Engineer: The target is azurin from Massilia, one of a family of small copper proteins that carry electrons in bacteria. Its sequence: MKPPIHLAALAAFAVAASAHAATQQTLETSGFTVKIVQQCEEGNVTCDDVRYTGTSKKTGKAIKLRGKTMHSMAADGVTPGAFQGYVFRSGRVNYTVYADGRLVVTEGKKTLVNQRGEWK
The starting minibinder, 72 residues: GKVTRVLFAADSKALPNGRYNVYLELLAYVNGKIVPISQKLVEDVTKEEAKRIKREYREEGKRIFREVREAN

Predicted complex (target, then binder):
């Protein structure tokens, strides 16, 4: 009995759709639970698709925002540099989540929230 | 604290003369916090060198991360 002729069909690799390339963090401050999800693929320095969910511990109400990573400038003055945290905007309200765990919310010159938390 | 993940991140920026700068960053996740560990700027390389530098940096990062995770 002769061995079968080589089948040259290349088995297609099943490409698993990765809905979980996202990086998730949770920050707990005295007043808020903040969840942050970076939607960008890994390997890049910056991400312009970051999702914020902030839940008030006092009221239980939550808000959802879209923003981006915040960076210094590299030594060349033009290339985005070191990761410093995240920035989000809701109308005239700016939300900043620093890498060291501080949540700052401002509206114009008014500081509405300034709380240090703990990353979980 | 416990390191749960490392990320080797790379971006490049085109210069007016058609060459590139490449920014390389090492990030660690420590108890859910992102901690910048090191940064390097590689200046004035060709487009192909920039692509190679970014690719090799990311691939080395994946190898090192597996070693760190297995040690913890």
């Amino acid at each position: 009995m002769k061995p079968p002729i080589h089948l040259a069909a290349l088995a297609a690799f099943a490409v698993a759709a990765s809905a979980h390339a996202a990086t998730q963090q949770t920050l707990e401050t005295s007043g808020f639970t903040v969840k942050i999800v970076q939607q960008c693929e890994e390997g890049n320095v910056t991400c312009d698709d970051v999702r914020y969910t902030g839940t008030s511990k006092k009221t239980g109400k939550a808000i959802k925002l879209r923003g981006k990573t915040m960076h210094s400038m590299a030594a060349d003055g033009v290339t985005p540099g070191a990761f410093q945290g995240y920035v989000f905007r809701s109308g005239r309200v700016n939300y900043t989540v620093y890498a060291d765990g501080r949540l700052v919310v401002t509206e114009g010159k008014k500081t509405l929230v300034n709380q240090r938390g703990e990353w979980k | 604290g416990k390191v749960t993940r490392v990320l080797f991140a790379a971006d490049s920026k085109a210069l007016p003369n058609g060459r590139y700068n490449v920014y390389l960053e090492l990030l660690a996740y420590v108890n859910g916090k992102i901690v910048p560990i090191s940064q390097k700027l590689v200046e004035d390389v060709t487009k192909e060198e920039a692509k190679r530098i970014k690719r090799e940096y990311r691939e080395e990062g994946k190898r090192i991360f597996r070693e760190v995770r297995e040690a913890n």
How does this design sit on the target?

Analyst: Structures and effects here are all computed, not measured: each effect rests on how a structure prediction model scores the interface. In the starting model, three binder strands and one helix face the target. Binder R5 forms a salt bridge with target E42, A9 rests against target V45, and the D11 side chain hydrogen-bonds to the backbone of target V45 and T46. Binder Y23 and L41 lie along target A74 to G81, while I34 touches target Q25 and F83. From the helix, binder R58 reaches target G43 and N44.

Engineer: The first step is L7->E/Q39->W. What do those residues do beforehand?

Analyst: Little. Binder L7 lies loosely near target E42 and G43, and Q39 only grazes target A82. With both swaps, computed binding goes up, and this design becomes the incumbent. W39 now covers target A74, P80, G81 and A82 and hydrogen-bonds to the P80 backbone. E7 bonds to the G43 backbone but sits beside E42, a like charge. The broad aromatic side chain probably suits the patch around P80, though the pair can't be split.

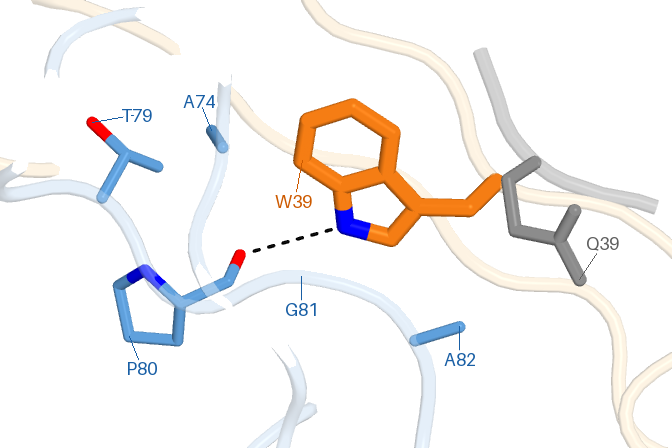
Binder swap Q39->W, old side chain gray and new one orange, with target residues A74, T79, P80, G81 and A82 in blue. Here and below, any dashes link polar atoms that lie close in one sampled model; the text goes by what most predictions agree on, which may be fewer bonds.

Engineer: Next, D11->Q/K33->T. D11 touches target V45, and K33 lies against target W119. Does a neutral side chain do at 11?

Analyst: The pair is predicted to destabilize the complex severely, so the incumbent stays. The model no longer settles on a placement for the binder, leaving no new contacts to read. Losing the negative charge at 11 may contribute, but K33 changed too.

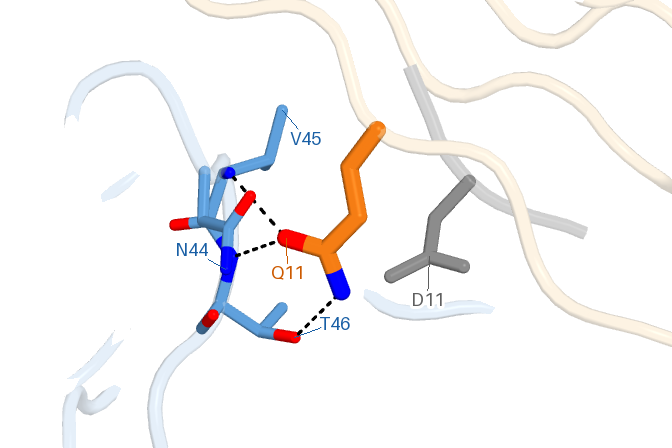
Binder swap D11->Q, with target residues N44, V45 and T46.

Engineer: Then Y29->W/D44->N. Binder Y29 rests on target T23, and D44 has no lasting contact. Does a larger aromatic help?

Analyst: The calculation sees practically no difference, and the incumbent stays. W29 packs against target Q25 and hydrogen-bonds to it. The pose shifts: the binder's backbone gains hydrogen bonds from G32 to target W119 and from I34 to target A99, but R5 loses its salt bridge with target E42. The contacts don't show which change matters most.

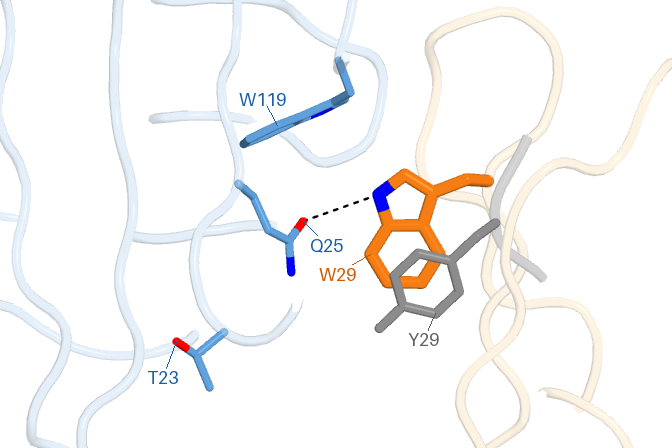
Binder swap Y29->W in the step that also carries D44->N, with target residues T23, Q25 and W119.

Engineer: Suppose Y29->W comes with a different partner: Y29->W/V42->I. V42 has no steady target contact either.

Analyst: This pair is favored by the calculation, and it becomes the new incumbent. Yet the contact changes match the previous step's: W29 on target Q25, L27 newly against target F83, the same two backbone bonds gained, the same salt bridge lost. I42 still doesn't touch the target. So the contacts don't explain why this pairing does better.

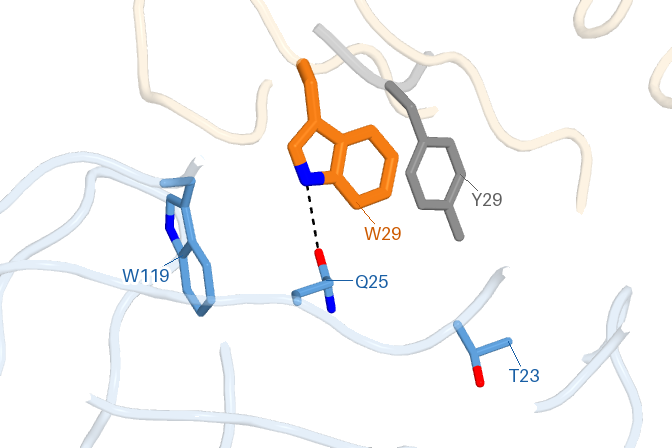
Binder swap Y29->W in the step that also carries V42->I, with target residues T23, Q25 and W119.

Engineer: Now the loop: G32->S/K33->Q. In the incumbent, G32 pairs through its backbone with target W119, and K33 lies against target D100.

Analyst: Computed binding holds level, so nothing is carried forward. S32 keeps the backbone bond and also touches target E118, while Q33 stays on D100. A small polar side chain at 32 probably leaves that backbone bond undisturbed, and the charge at 33 looks dispensable in this pairing.

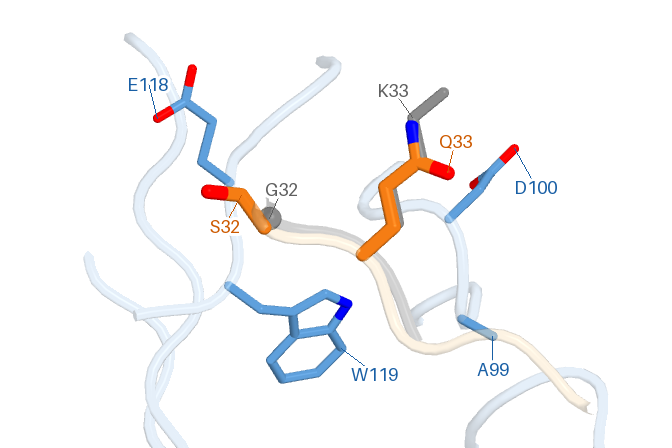
Binder swaps G32->S and K33->Q, with target residues A99, D100, E118 and W119.

Engineer: Back to position 11, with T4->K/D11->L. T4 has no steady contact. What would D11 give up?

Analyst: Its packing on target N44 and V45, and its side chain's hydrogen bonds to the backbone of V45 and T46. The pair is expected to hurt badly, and the incumbent stands. The binder's placement becomes uncertain. Leucine's side chain can't form those hydrogen bonds, a likely part of the problem, though T4->K isn't cleared.

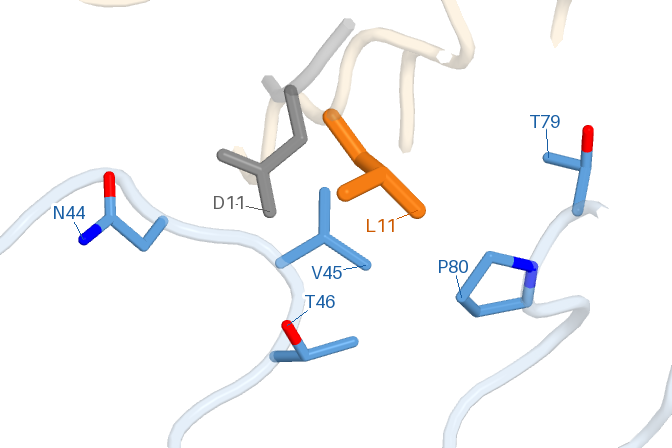
Binder swap D11->L, laid onto the earlier design's pose, with target residues N44, V45, T46, T79 and P80.

Engineer: Next is R5->Q/I34->M. R5 now bonds to the backbone of target A22. I34 packs against target F83, A99 and W119 and pairs through its backbone with A99.

Analyst: Computed binding goes down steeply, and the incumbent is kept. Q5 finds no steady partner. M34 keeps all of I34's contacts and adds target Y86, so the local list at 34 doesn't account for the fall. The pose also shifts, and the two swaps can't be separated.

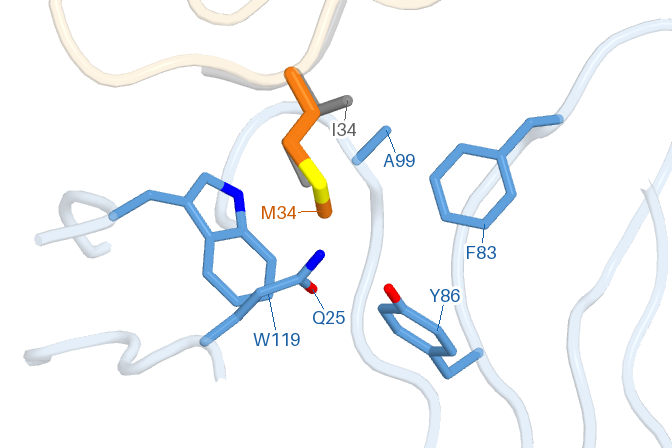
Binder swap I34->M, with target residues Q25, F83, Y86, A99 and W119.

Engineer: What about an acid in the tryptophan's place, K33->T/W39->E? W39 covers target A74, T79, P80 and G81 and bonds to the P80 backbone; K33 touches target D100.

Analyst: That is strongly disfavored by the calculation. The incumbent remains. T33 still rests on D100, but E39 comes only loosely near target A82, and binder Y23 drops its contacts with T79 and P80. A small charged side chain probably can't replace the tryptophan's broad aromatic surface.

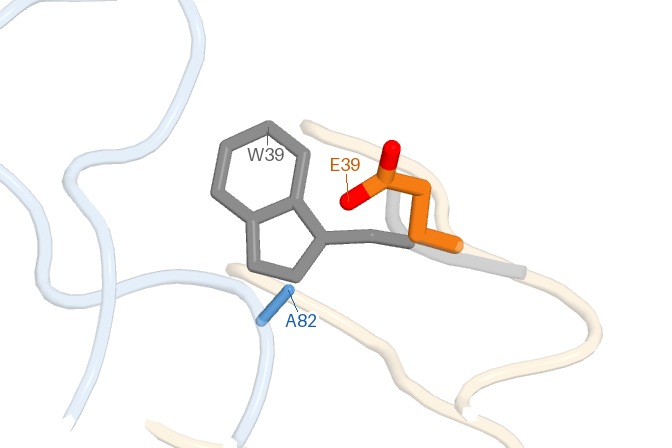
Binder swap W39->E, with the old binder laid onto the new pose and target residue A82.

Engineer: The next step is E7->L/L41->Y. E7 lies loosely by target G43 and N44, and L41 by target D76 and T79. Could tyrosine make more of position 41?

Analyst: Locally it does: Y41 packs on T79 and hydrogen-bonds to D76. But first, the outcome: the pair is predicted to impair binding greatly, and the incumbent stays.

Engineer: So what is lost?

Analyst: W39 lets go of target A74, T79 and the P80 backbone. The bulkier Y41 may be disturbing it, though L7, now loosely near target E42 and G43, changed as well.

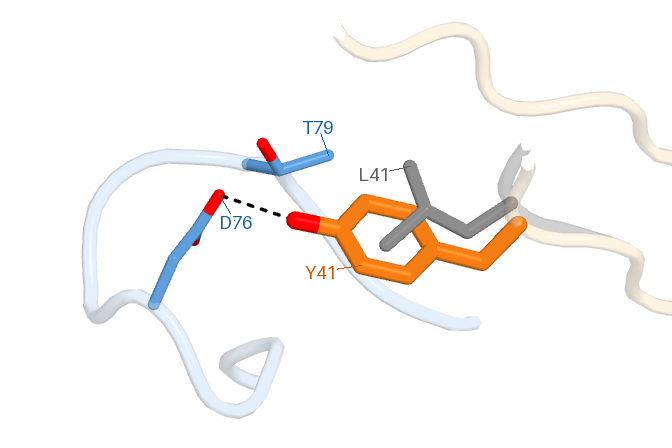
Binder swap L41->Y, with target residues D76 and T79.

Engineer: Then I34->W/R58->L. I34 sits among target F83, A99 and W119. R58 packs on target G43 and hydrogen-bonds to its backbone and to N44.

Analyst: The complex is predicted to be heavily destabilized, so the incumbent is unchanged. No reliable placement remains. Leucine gives up arginine's charge and hydrogen bonds, and tryptophan is much larger than isoleucine; either could be at fault.

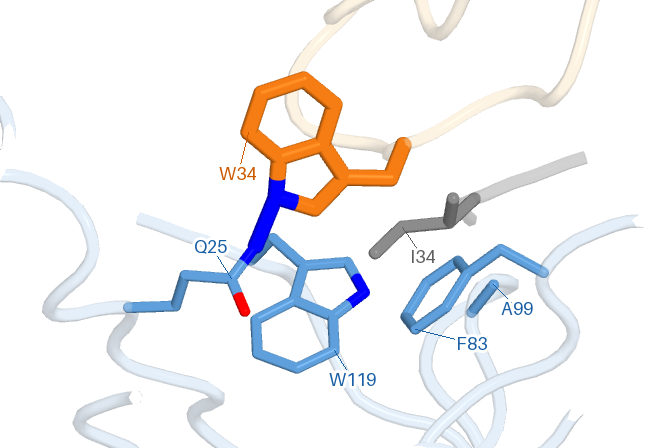
Binder swap I34->W, with target residues Q25, F83, A99 and W119.

Engineer: With A10->V/W39->R, position 39 gets a long, positive side chain. A10 pairs backbone to backbone with target G43, and W39 still covers the patch around target P80.

Analyst: Computed binding collapses, and the incumbent holds. The model can't place this binder with any confidence. As with glutamate, the aromatic surface at 39 is gone, which probably matters, but valine at 10 may share the blame.

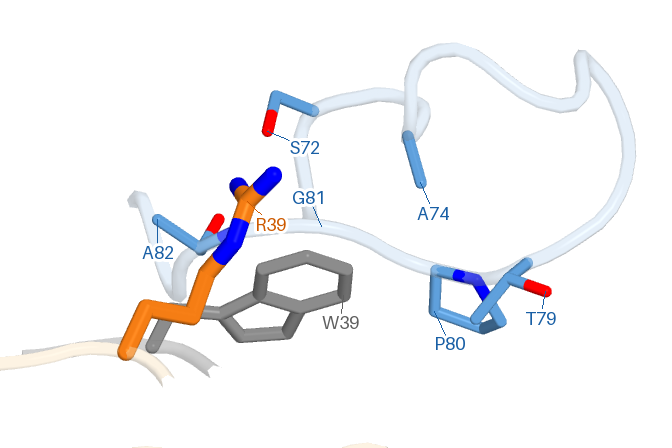
Binder swap W39->R, laid onto the earlier design's pose, with target residues S72, A74, T79, P80, G81 and A82.

Engineer: Consider F8->L/E25->L. F8 is only loosely near target G43. E25 packs on target V45 and F83, and its side chain bonds to the F83 backbone.

Analyst: This is expected to hurt a great deal; the incumbent stays. Again the binder's position is lost. Leucine at 25 can't make the glutamate's hydrogen bond, a plausible cause, though F8 changed alongside it.

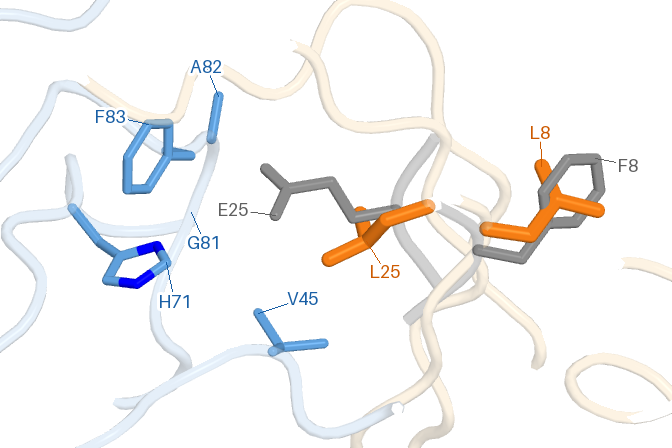
Binder swaps F8->L and E25->L, laid onto the earlier design's pose, with target residues V45, H71, G81, A82 and F83.

Engineer: And a smaller residue there, E25->A/R58->L? That removes E25's contacts with target V45 and F83, and R58's with target G43 and N44.

Analyst: The calculation disfavors it by a wide margin, and the incumbent stands. The predicted placement is again unreliable. Both swaps remove charge and hydrogen-bonding ability, so either or both may be responsible.

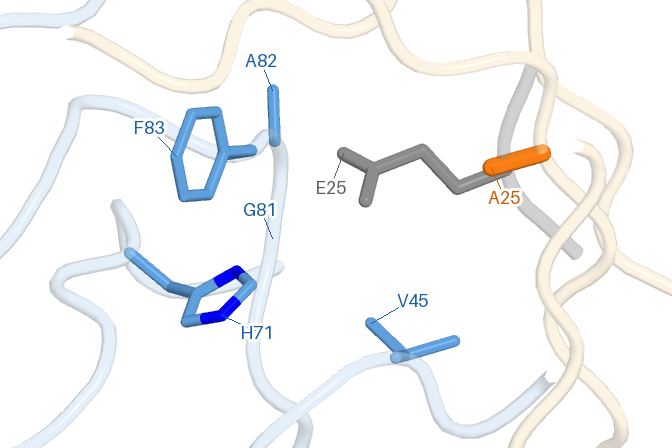
Binder swap E25->A, laid onto the earlier design's pose, with target residues V45, H71, G81, A82 and F83.

Engineer: R5->A/F8->L strips R5 of its bond to the backbone of target A22 and trims F8, which lies near target G43. Does the complex tolerate it?

Analyst: Apparently so: the predicted effect is negligible, and the incumbent is retained. A5 touches nothing steadily, L8 stays loosely near G43, and W29 loses its hydrogen bond to target Q25. R5's contact therefore seems dispensable here. Since F8->L is tolerated in this pairing, E25->L looks the likelier culprit in the earlier step.

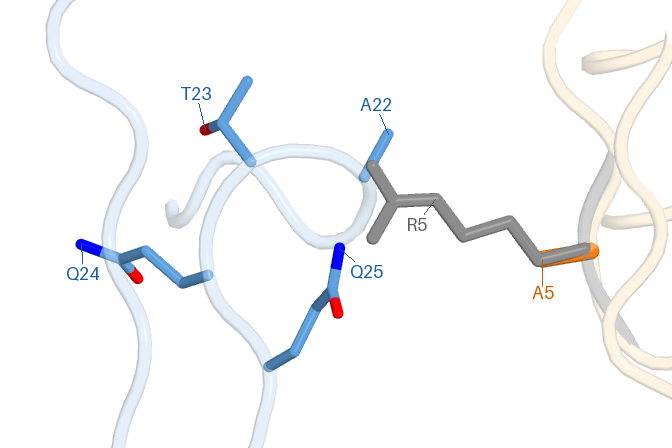
Binder swap R5->A, with target residues A22, T23, Q24 and Q25.

Engineer: Next, A9->N/G32->L. A9 rests on target V45, and G32 pairs through its backbone with target W119.

Analyst: The pair is predicted to impair binding, so the incumbent stays. Both sites gain contacts: N9 touches target G43, N44 and V45, and L32 adds E118 while keeping its backbone bond. But the pose shifts, E25 leaves target F83, and W29 loses its bond to target Q25. The larger side chains may be forcing that shift.

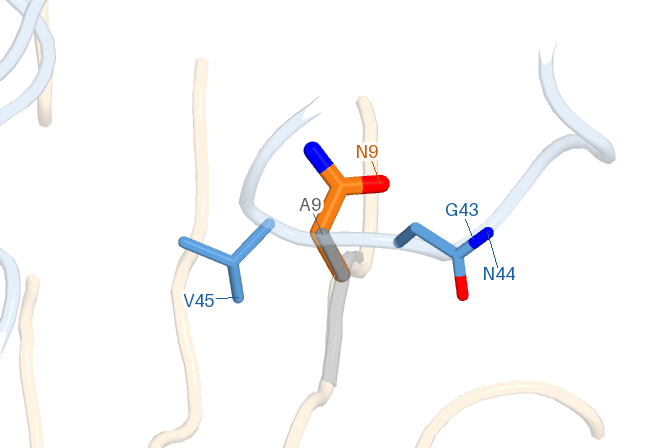
Binder swap A9->N, with the old binder laid onto the new pose and target residues G43, N44 and V45.

Engineer: Try something bigger at 9: A9->Y/W39->N. That starts from A9 on target V45 and W39 on target A74, T79, P80 and G81.

Analyst: Computed binding drops drastically, with the incumbent unchanged and the binder's placement unresolved. Asparagine lacks tryptophan's aromatic surface, and tyrosine is far bulkier than alanine. Each is a reasonable suspect.

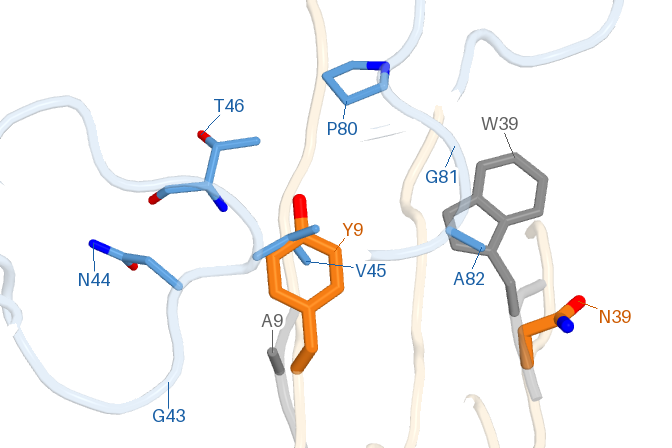
Binder swaps A9->Y and W39->N, laid onto the earlier design's pose, with target residues G43, N44, V45, T46, P80, G81 and A82.

Engineer: Now a charge reversal, E7->R/F65->V. E7 lies loosely by target G43 and N44; F65 has no steady contact.

Analyst: The pair is predicted to stabilize the complex, and it becomes the new incumbent. R7 hydrogen-bonds to the N44 backbone, R5 adds the Q24 backbone, and N21 bonds to target D76. In exchange, E25 loses target F83. Arginine's length and hydrogen-bonding capacity probably suit this spot, but V65, still without contact, can't be ruled out.

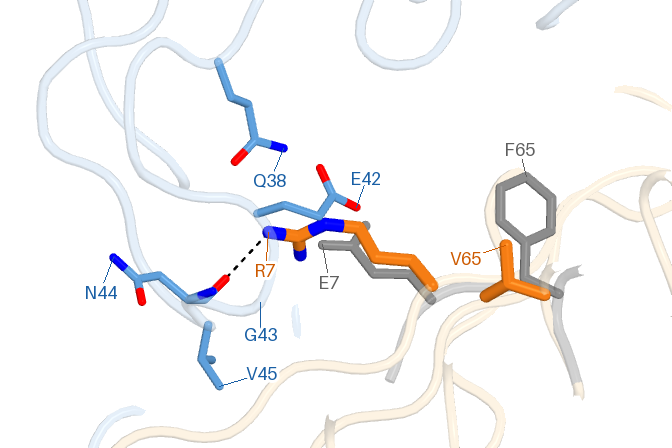
Binder swaps E7->R and F65->V, with target residues Q38, E42, G43, N44 and V45.

Engineer: Would lysine serve as well? The step is R7->K/A10->R, with R7 on the backbone of target N44 and A10 paired through its backbone with target G43.

Analyst: Computed binding goes down, and the incumbent stays. K7 only hovers near target Q38 and N44. R10 keeps the backbone pairing and adds a side-chain bond to the G43 backbone, yet D11 loses its bonds to the backbone of target V45 and T46. The bulk of R10 may disturb D11, though K7's lost bond could also count.

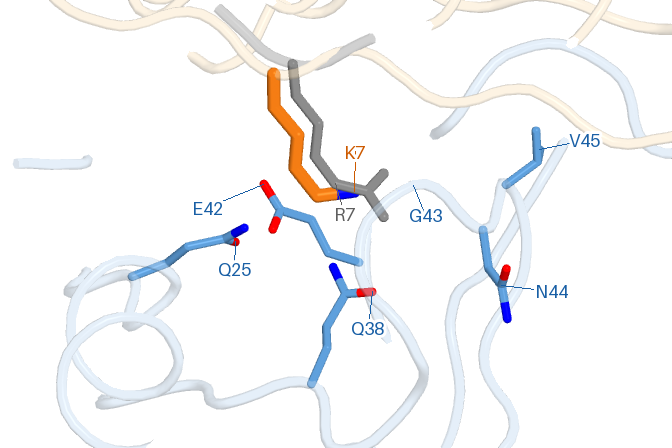
Binder swap R7->K, with target residues Q25, Q38, E42, G43, N44 and V45.

Engineer: And D11->E/K33->L, which keeps the acid at 11? D11 packs on target N44 and V45 and bonds to the backbone of V45 and T46. K33 touches target D100, near the like-charged R116.

Analyst: The calculation strongly disfavors it, and the incumbent stands. E11 keeps both backbone bonds and adds one to the T46 side chain; L33 still rests on D100. Only A9's contact with target G43 disappears. The contacts don't explain so large a drop.

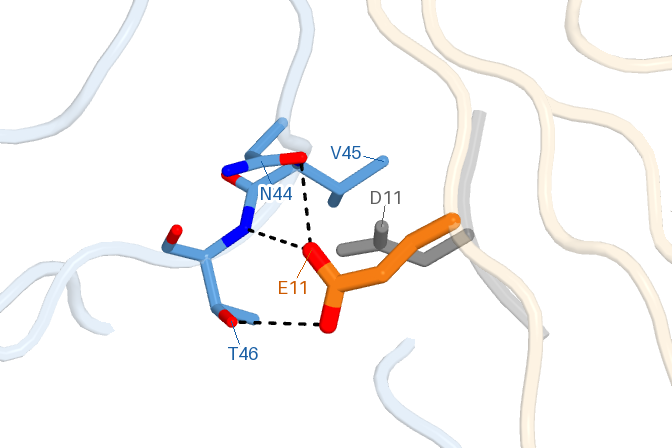
Binder swap D11->E, with target residues N44, V45 and T46.

Engineer: Which design is best overall?

Analyst: The one from the E7->R/F65->V step. Against the start it carries L7->R, Y29->W, Q39->W, V42->I and F65->V, and its computed binding is far higher. Its sequence: GKVTRVRFAADSKALPNGRYNVYLELLAWVNGKIVPISWKLIEDVTKEEAKRIKREYREEGKRIVREVREAN

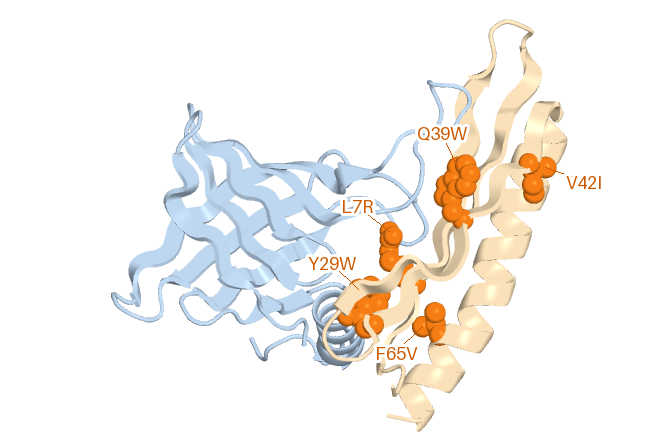
The whole final complex, target pale blue and binder pale orange, with side chains that differ from the start as orange spheres.

Engineer: What, then, does this target want from a binder?

Analyst: The predictions favor a broad aromatic at binder 39, over target A74, P80 and G81. Glutamate, arginine and asparagine there all came with large predicted losses, each alongside another swap. They also favor aspartate at 11, beside target N44 to T46: glutamine, leucine and even glutamate fared badly, again never alone.

Around target G43 and N44, keep side chains small at 9 and 10, and keep arginine at 7 and 58, where it can hydrogen-bond. Glutamate at 25 looks worth keeping, since leucine and alanine both came with steep predicted drops. At 34, isoleucine sits well among target F83, A99 and W119; methionine and tryptophan appeared only in losing pairs. Tryptophan at 29 suits target Q25, but its benefit depended on its partner.

Some positions are forgiving: 5 accepts alanine, 32 serine and 33 glutamine, at least in the pairs tried. Avoid trading away the acids at 11 and 25 or the aromatic at 39, and be wary of bulk at 9, 10 and 41. Above all, don't judge a swap by its local contacts alone: several gained contacts where they were made and were still predicted to bind less well.